A binder for the IrrE N-terminal-like domain-containing protein faces a mixed surface at this site: strands bearing aliphatic and aromatic side chains, bordered by loops with hydrophobic residues, backbone polar groups and an aspartate. The problem is to cover the nonpolar parts without leaving polar atoms deprived of both water and a partner. All the structures and binding effects described here are computed, and none has been measured.

Target sequence: MDIISSEVLTKLSIIATENNIIIRDNLNLMTNTPDVCFTYDKGIVMNPNFETRVAYNYRFAHEISHILYGDHDAQAVYQFSEYGKRGEELLAHKNAIRMLMSIEMPTNVNGFMEYYHVPSWLEHYADESFKSLIVTE

Starting minibinder, 77 residues: MSPAQNALAQLLLPAPPRVGPLAQRRMGRIIFNVAGLSLDELARALDELEGVAPEADKPVVRAVKRRFRRAKAVEES

Predicted structure:
């Protein structure tokens, strides 16, 4: 069961609104239809029915990150190339992690990973993000 | 949203677009305006999407158009 923090969702929605991102989350989509962004339209389709372990707010931050920080022309072209698509997906994951930690600083990386059900292969990038948010100077 | 409008979204989104920027923009316009466009306007928008889609993707768009036309006809009967 996906636990959705209303405070995090509200802050993500504010980020989207401030950047003129259109959100559609009320389409009656099948459980196997992933969320998707349309970067040229600055639009996101979220599927609340999507069957995944990954937390809703993580998926939402990931889609916002595609629009705010991705290479829109590369995203359009790389839909034909798995290698290019993987690069844009990694960038979106990194920025989603930073975005979520900036909204609500976790006590530790493991807790963050468990809360959002972040895929385990991203742990190194979550650790990097966490360290960068701890100001030592 | 009407049943035909919702059916269009269900048909169009699971087919990952292997389309260039122009076709992706046409898809986005359809999806983000599906509730505000008439069934005739949606039919025309699908014709436009087919026209700009790469040849490899045109059969997928044509299949979506056929399914939508059936849903539209049922709704208008």
């Amino acid at each position: 069961m996906d636990i959705i923090s209303s405070e995090v969702l509200t802050k993500l929605s504010i980020i989207a609104t401030e950047n003129n991102i259109i959100i559609r989350d009320n389409l009656n989509l099948m459980t196997n239809t992933p969320d998707v962004c349309f970067t040229y339209d600055k639009g996101i389709v979220m599927n609340p029915n999507f069957e995944t372990r990954v937390a809703y707010n993580y998926r939402f931050a990931h889609e916002i990150s595609h629009i705010l920080y991705g290479d829109h022309d590369a995203q359009a072209v790389y839909q034909f190339s798995e290698y290019g698509k993987r690069g844009e997906e990694l960038l979106a994951h990194k920025n989603a992690i930073r975005m979520l930690m900036s909204i609500e600083m976790p006590t530790n990386v493991n807790g963050f990973m468990e809360y959002y059900h972040v895929p385990s292969w991203l742990e190194h990038y979550a650790d990097e993000s966490f360290k960068s948010l701890i100001v030592t100077e | 949203m009407s049943p035909a409008q919702n059916a269009l979204a269900q048909l169009l989104l699971p087919a990952p677009p292997r389309v260039g920027p122009l076709a992706q923009r046409r898809m986005g316009r359809i999806i983000f305006n599906v509730a505000g466009l008439s069934l005739d306007e949606l039919a025309r928008a699908l014709d436009e999407l087919e026209g700009v889609a790469p040849e490899a993707d045109k059969p997928v768009v044509r299949a979506v158009k056929r399914r939508f036309r059936r849903a539209k006809a049922v709704e208008e009967s």

R25Y is expected to reduce affinity. In the starting design, R25 on the binder's second helix lies against target Y40; with tyrosine there, the complex cannot be modelled reliably. A large, rigid ring may fit beside Y40 less easily than a flexible arginine, although there is no dependable structure to confirm it. The starting design remains the current lead.

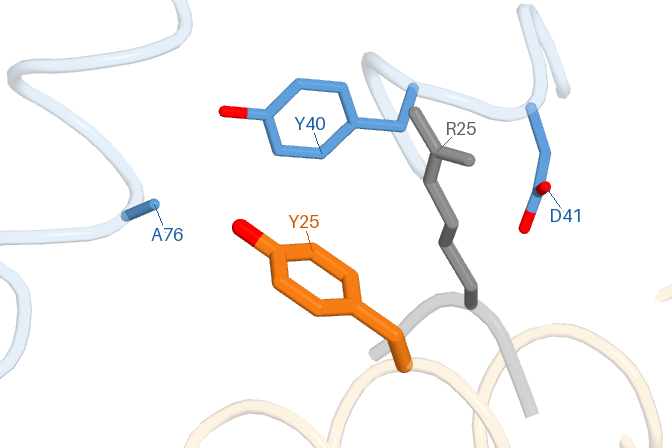
R25Y beside target Y40, D41 and A76, with the old side chain in gray, the new one in orange and target residues in blue. Dashes in these pictures mark polar contacts in a single prediction; some don't hold up in repeat predictions, and the text doesn't count them.

With N6M, predicted binding is improved. The asparagine, on the first helix, hydrogen-bonds to the backbone of target N28, whereas methionine rests against target L27. Binder Q10 also gains a hydrogen bond to the L27 backbone, and binder L13 reaches target V45. Together these gains plausibly outweigh the lost polar contact, and the variant becomes the current lead.

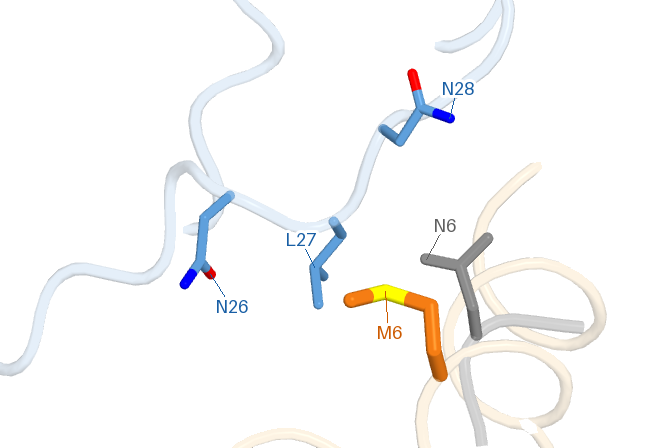
N6M next to target N26, L27 and N28.

M1P/F32M is expected to enhance affinity. At the binder's N terminus, methionine lay against target L27, while proline only grazes N26 and L27. On the second helix, M32 preserves the phenylalanine's contacts with target I22, R24, F38 and G43, including the backbone hydrogen bond to R24, but gives up I44 and V45. Elsewhere, binder M6 gains target N28 and binder I31 gains F38, while L13 loses V45. A flexible methionine may settle more comfortably onto the strands than a ring does, but the two changes cannot be credited separately. Both are carried forward.

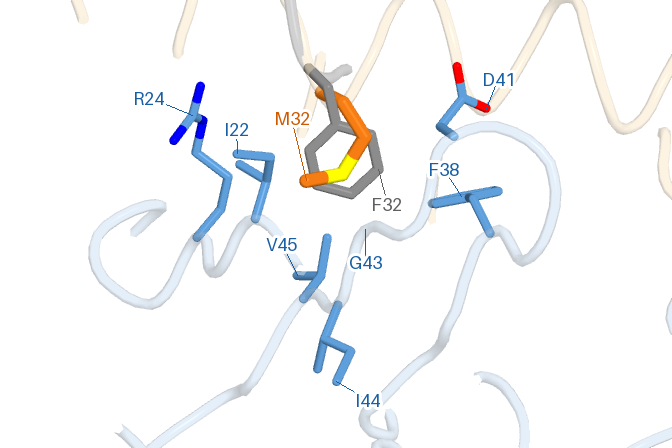
F32M among target I22, R24, F38, D41, G43, I44 and V45.

M6Y/M32W sharply reduces predicted binding. The current lead uses M6 against target L27 and N28 and M32 against the strand patch around I22 and F38. Replacing both pliable chains with bulky aromatics leaves no trustworthy binding arrangement. Crowding at either site is a reasonable guess, and both methionines stay.

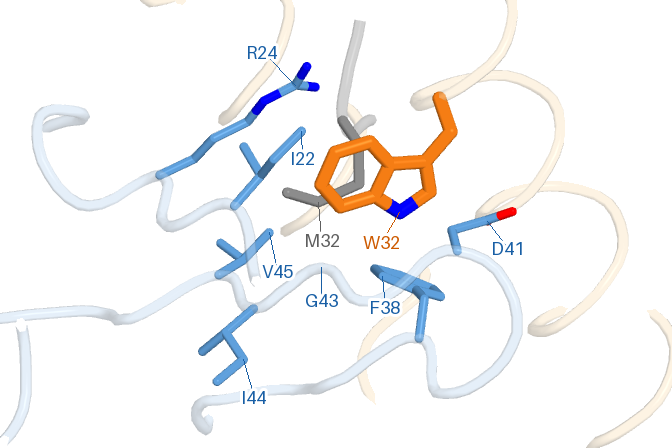
M32W with target I22, R24, F38, D41, G43, I44 and V45.

A9L is expected to reduce affinity greatly. Leucine at this first-helix position still touches target L27, as alanine did, but binder M6 loses L27 and N28, and binder L13 exchanges target F38 for T33. I infer that the alanine methyl lets the helix sit close to the loop, and that a larger group props it away. Adding hydrophobic surface at one position can cost contacts at its neighbours, and A9 is retained.

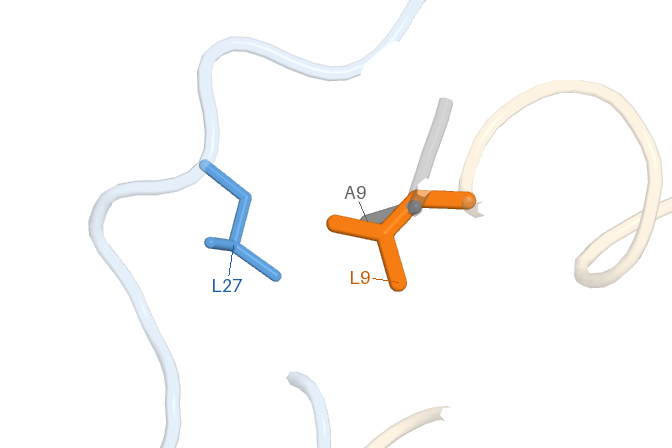
A9L opposite target L27.

For R25A/M27S, predicted binding is much reduced. In the current lead, these second-helix residues lean on target Y40 and F38, respectively. Shortening both removes side-chain surface suited to covering aromatic rings, and the binder can no longer be placed with confidence. That lost coverage is a likely cause, though the share of each change is unknown. Neither is kept.

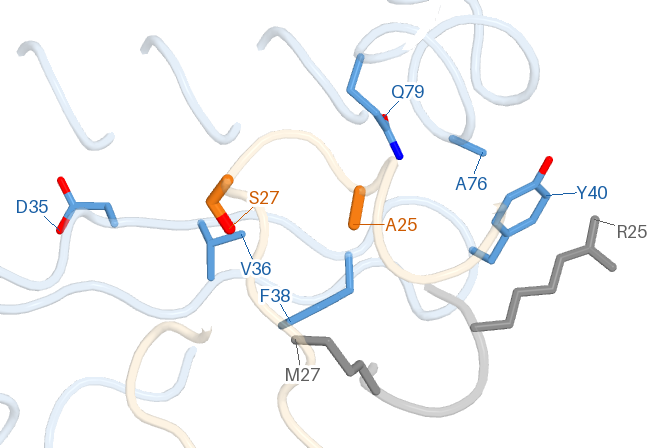
R25A/M27S laid onto the earlier design's pose, with target D35, V36, F38, Y40, A76 and Q79.

A9F/I31Y brings a large drop in predicted binding. Before the changes, binder A9 meets target L27 and binder I31, on the second helix, meets F38; afterwards there is no reliable model to inspect. Phenylalanine may exceed the space at position 9, as leucine seems to, but the tyrosine could contribute too. The current lead stands.

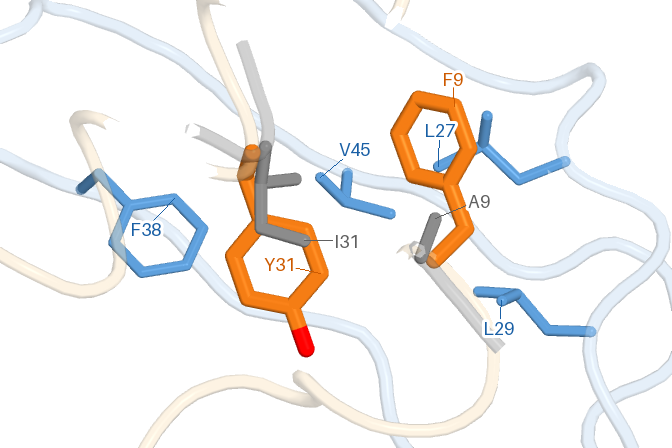
A9F/I31Y superimposed on the earlier design's pose, near target L27, L29, F38 and V45.

Q10F is expected to reduce affinity substantially. The glutamine reaches from the first helix to hydrogen-bond with the backbone of target L27 and N28. A phenyl ring cannot make those bonds, and the variant has no well-defined placement on the target. This single change suggests that the loop needs a polar partner here despite its leucines, although the ring's bulk may also matter. Q10 stays.

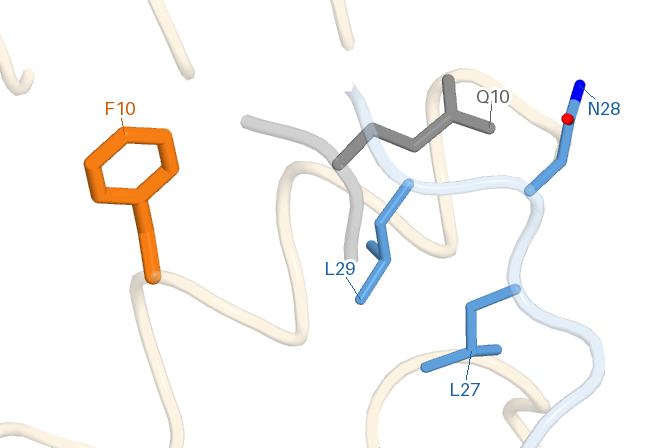
Q10F overlaid on the earlier design's pose, alongside target L27, N28 and L29.

With G28Y/R29K, predicted binding is reduced. On the second helix, G28 only skims target F38 and D41, and R29 just reaches D41. Tyrosine makes fuller contact with both target residues, while lysine finds no consistent partner. Binder R25 gains a salt bridge to D41 and Q10 a hydrogen bond to target T33, but binder L13 moves from F38 to V36. These mostly added contacts do not readily explain the decline, and the pair is dropped.

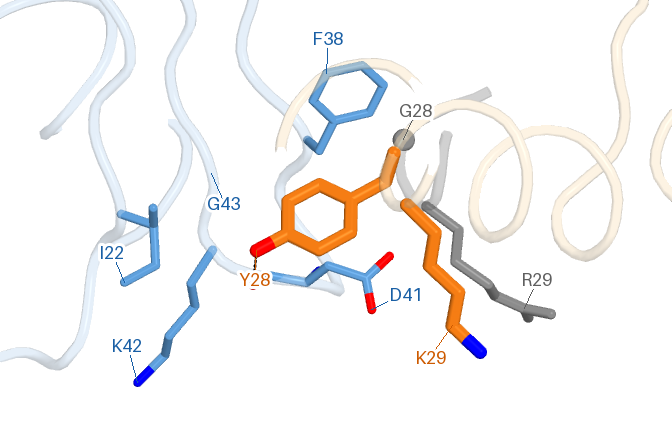
G28Y/R29K with target I22, F38, D41, K42 and G43.

G28F alone is also expected to reduce affinity. The ring lies against target F38 and D41, and binder L13 again trades F38 for V36. Binder P1 gains target L27 and Q10 bonds to T33, but A9 loses L27 and R25 loses Y40. In this setting, a ring at position 28 appears to win its own contacts by unsettling others on both helices. Glycine remains.

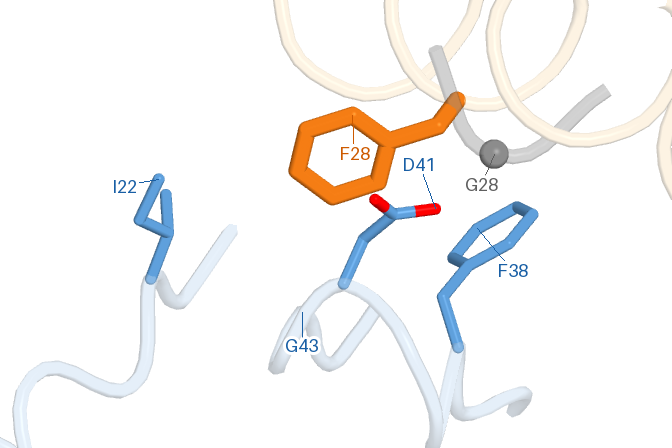
G28F near target I22, F38, D41 and G43.

M6N/L37S improves predicted binding. Restoring asparagine gives up the methionine's contact with target L27, but keeps N28 and recovers the hydrogen bond to its backbone. Binder P1 now rests on target N26 and L27, and Q10 bonds to target T33. Binder position 37 lies in a loop and has no persistent target contact as either leucine or serine. Since the opposite change at position 6 was favored earlier, its preference may depend on context, perhaps on proline now covering L27, or serine may help indirectly. Both changes enter the current lead.

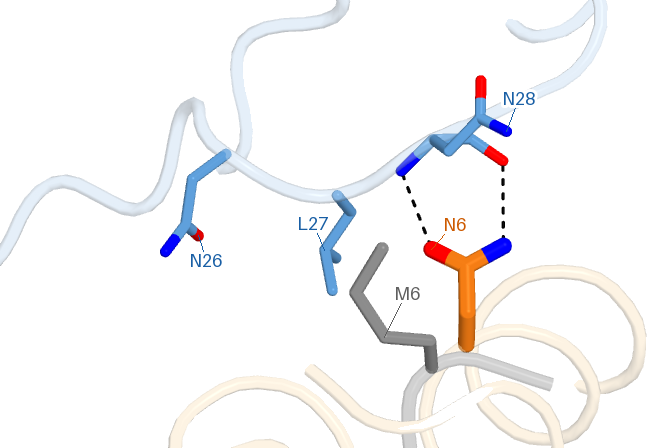
M6N beside target N26, L27 and N28.

P16L is expected to enhance affinity greatly. Proline at this first-helix position makes no lasting contact with the target, whereas leucine reaches target F38 and V77. Binder Q24, on the second helix, also comes to rest on V77. The likely benefit is burial of hydrophobic strand surface by a branched aliphatic side chain, and removing a proline may ease the local helix geometry as well. This variant becomes the current lead.

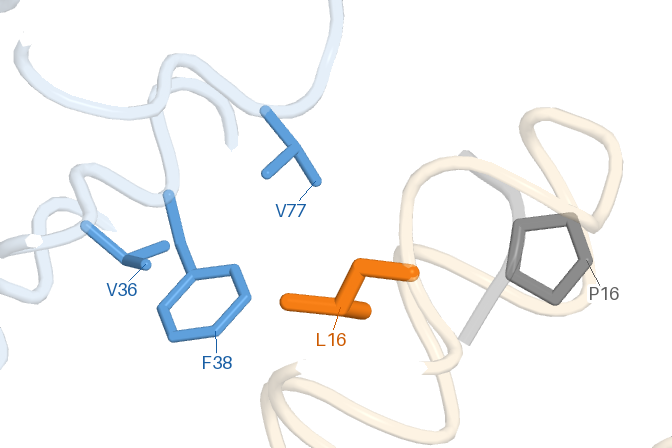
P16L with target V36, F38 and V77, the old binder laid onto the new pose.

Predicted binding falls steeply with A9Y/P17I. Tyrosine keeps position 9 against target L27, but isoleucine, farther along the first helix, only brushes the target Q79 that proline lay against. Binder P1 loses L27, and Q10 leaves target L29 and the M30 backbone to bond with the N28 backbone. New contacts from binder R25 to target A76 and from M32 to D41 evidently do not compensate. The rearrangement again suggests limited room at position 9, though P17I may share the blame. Neither change is adopted.

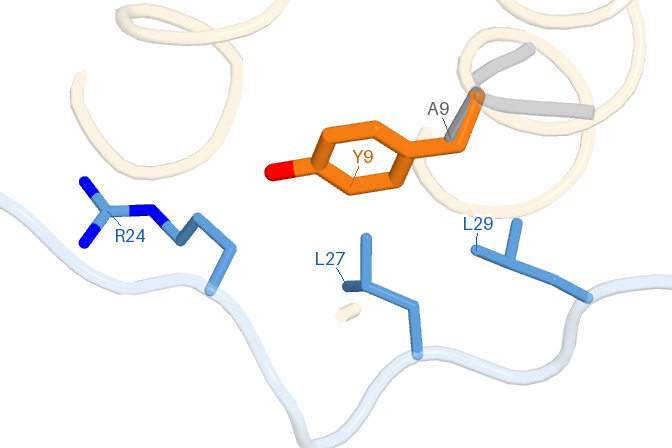
A9Y among target R24, L27 and L29.

L16F/Q24G is expected to reduce affinity. Phenylalanine keeps target F38 but contacts V36 in place of V77, and glycine removes the binder side chain at position 24 that also covered V77. Uncovering that valine is a plausible cost, as is putting a flexible glycine in a helix. The effects cannot be separated, and the current lead keeps L16 and Q24.

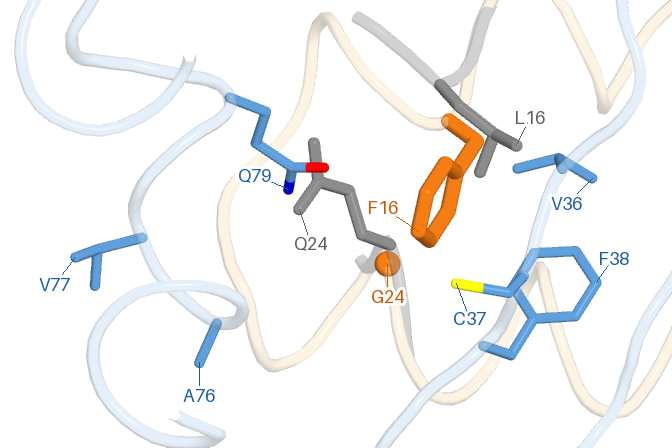
L16F/Q24G with target V36, C37, F38, A76, V77 and Q79.

R25H leaves predicted binding essentially unchanged. In the current lead, arginine both lies against target Y40 and hydrogen-bonds to it; histidine keeps only the packing. The hydrogen bond therefore seems dispensable. Given the earlier tyrosine result, a compact ring may fit where a longer one does not. With no advantage to the change, R25 stays.

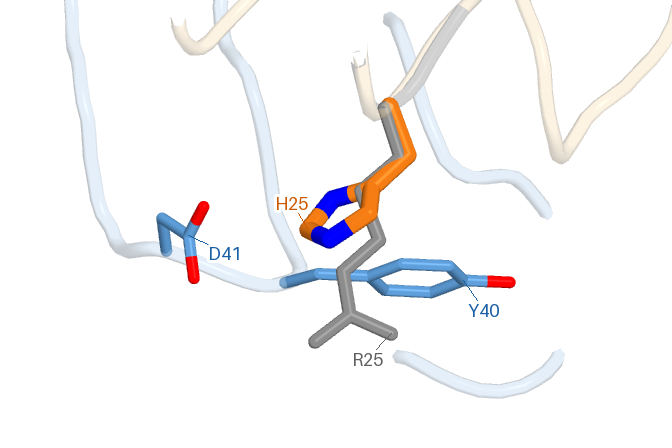
R25H next to target Y40 and D41.

L13D/R29W is expected to reduce affinity severely. Binder L13 sits among target L29, T33 and V36, while R29 now forms a salt bridge with target D41. Aspartate contacts target M30 instead, and tryptophan scarcely reaches D41. The binder shifts: its L12 takes up target L29 and V45 and its P14 meets target N32, while P1 loses L27 and N6 loses its hold on N28. Placing a charge in a largely nonpolar patch and removing a salt bridge could each be costly. The pair is discarded.

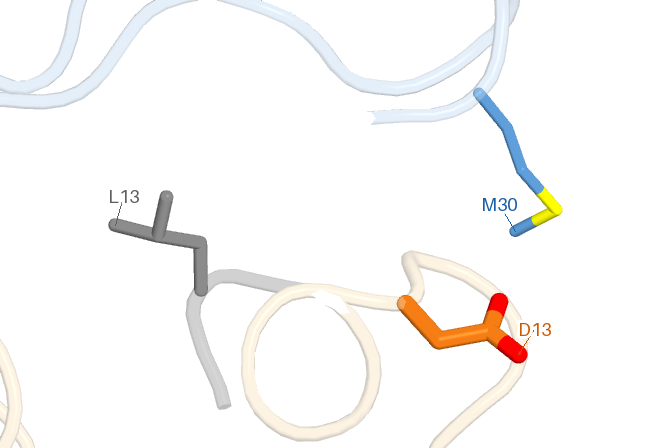
L13D near target M30, with the old binder superimposed on the new pose.

With G28W/I31S, predicted binding is about the same. Where glycine only grazed target F38, tryptophan spreads across C37, F38, D41, G43, I44 and V45. Position 31 exchanges faint contact with F38 and V45 for faint contact with target L27. Binder Q24 and R25 gain F38, L13 trades T33 and V36 for V45, and P1 loses L27. The smaller serine may make room for a ring at position 28, although the current lead has also changed since the other aromatics were tried. The extra contact brings no net gain, so neither change is kept.

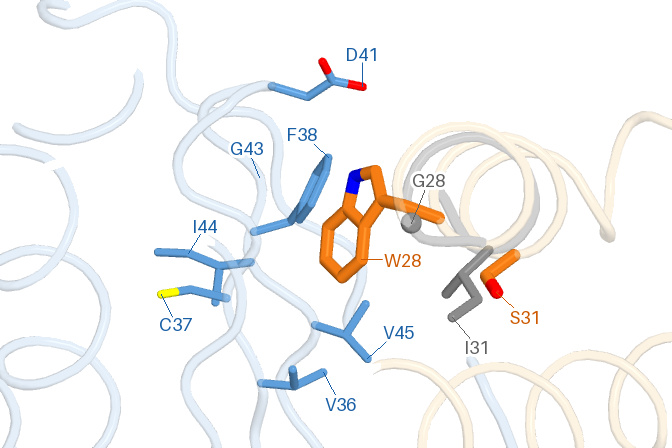
G28W/I31S with target V36, C37, F38, D41, G43, I44 and V45.

The best design overall is the one that emerged with P16L, and it differs from the start by M1P/P16L/F32M/L37S. Its predicted binding is greatly improved over the starting design, and its interface is modelled with confidence.

Its sequence: PSPAQNALAQLLLPALPRVGPLAQRRMGRIIMNVAGSSLDELARALDELEGVAPEADKPVVRAVKRRFRRAKAVEES

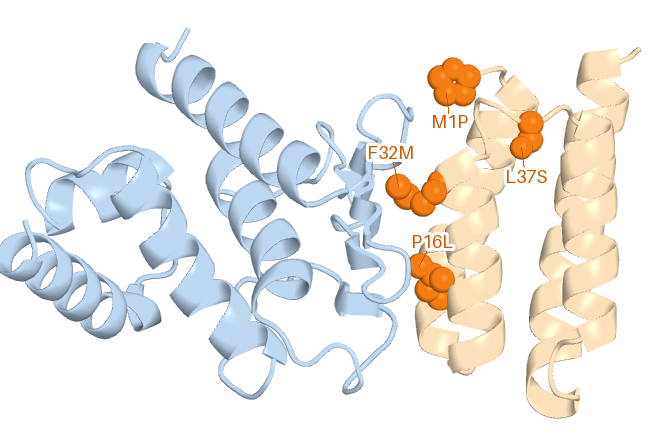
The whole final complex, with the target in pale blue, the binder in pale orange and side chains that differ from the start as orange spheres.

The predictions favor a binder whose first helix lies close along the target loop from N26 to T33. That means a small alanine at position 9 against target L27 and a glutamine at 10 to hydrogen-bond with the M30 backbone and T33. Binder P1 and N6 add contacts along the same loop, though the preference at 6 may depend on context. Farther along, aliphatic side chains are favored: L13 against target L29, T33 and V36, and especially L16 across F38 and V77, with P17 resting on Q79.

On the second helix, the favored arrangement has a flexible, nonpolar M32 on the target's I22 and F38 patch, with a backbone hydrogen bond to target R24. Binder Q24 covers V77, arginine or histidine at 25 lies against Y40, and R29 pairs with D41, although the evidence at 24, 29 and 32 comes only from paired changes. The predictions argue against bulk at 9, phenylalanine at 10 and tyrosine at 25, and less directly against a charge at 13, tryptophan at 32 or shortening 25 and 27 together. Aromatics at 28 add contact without improving predicted binding, so added hydrophobic surface looks most useful where it leaves the neighbouring contacts in place.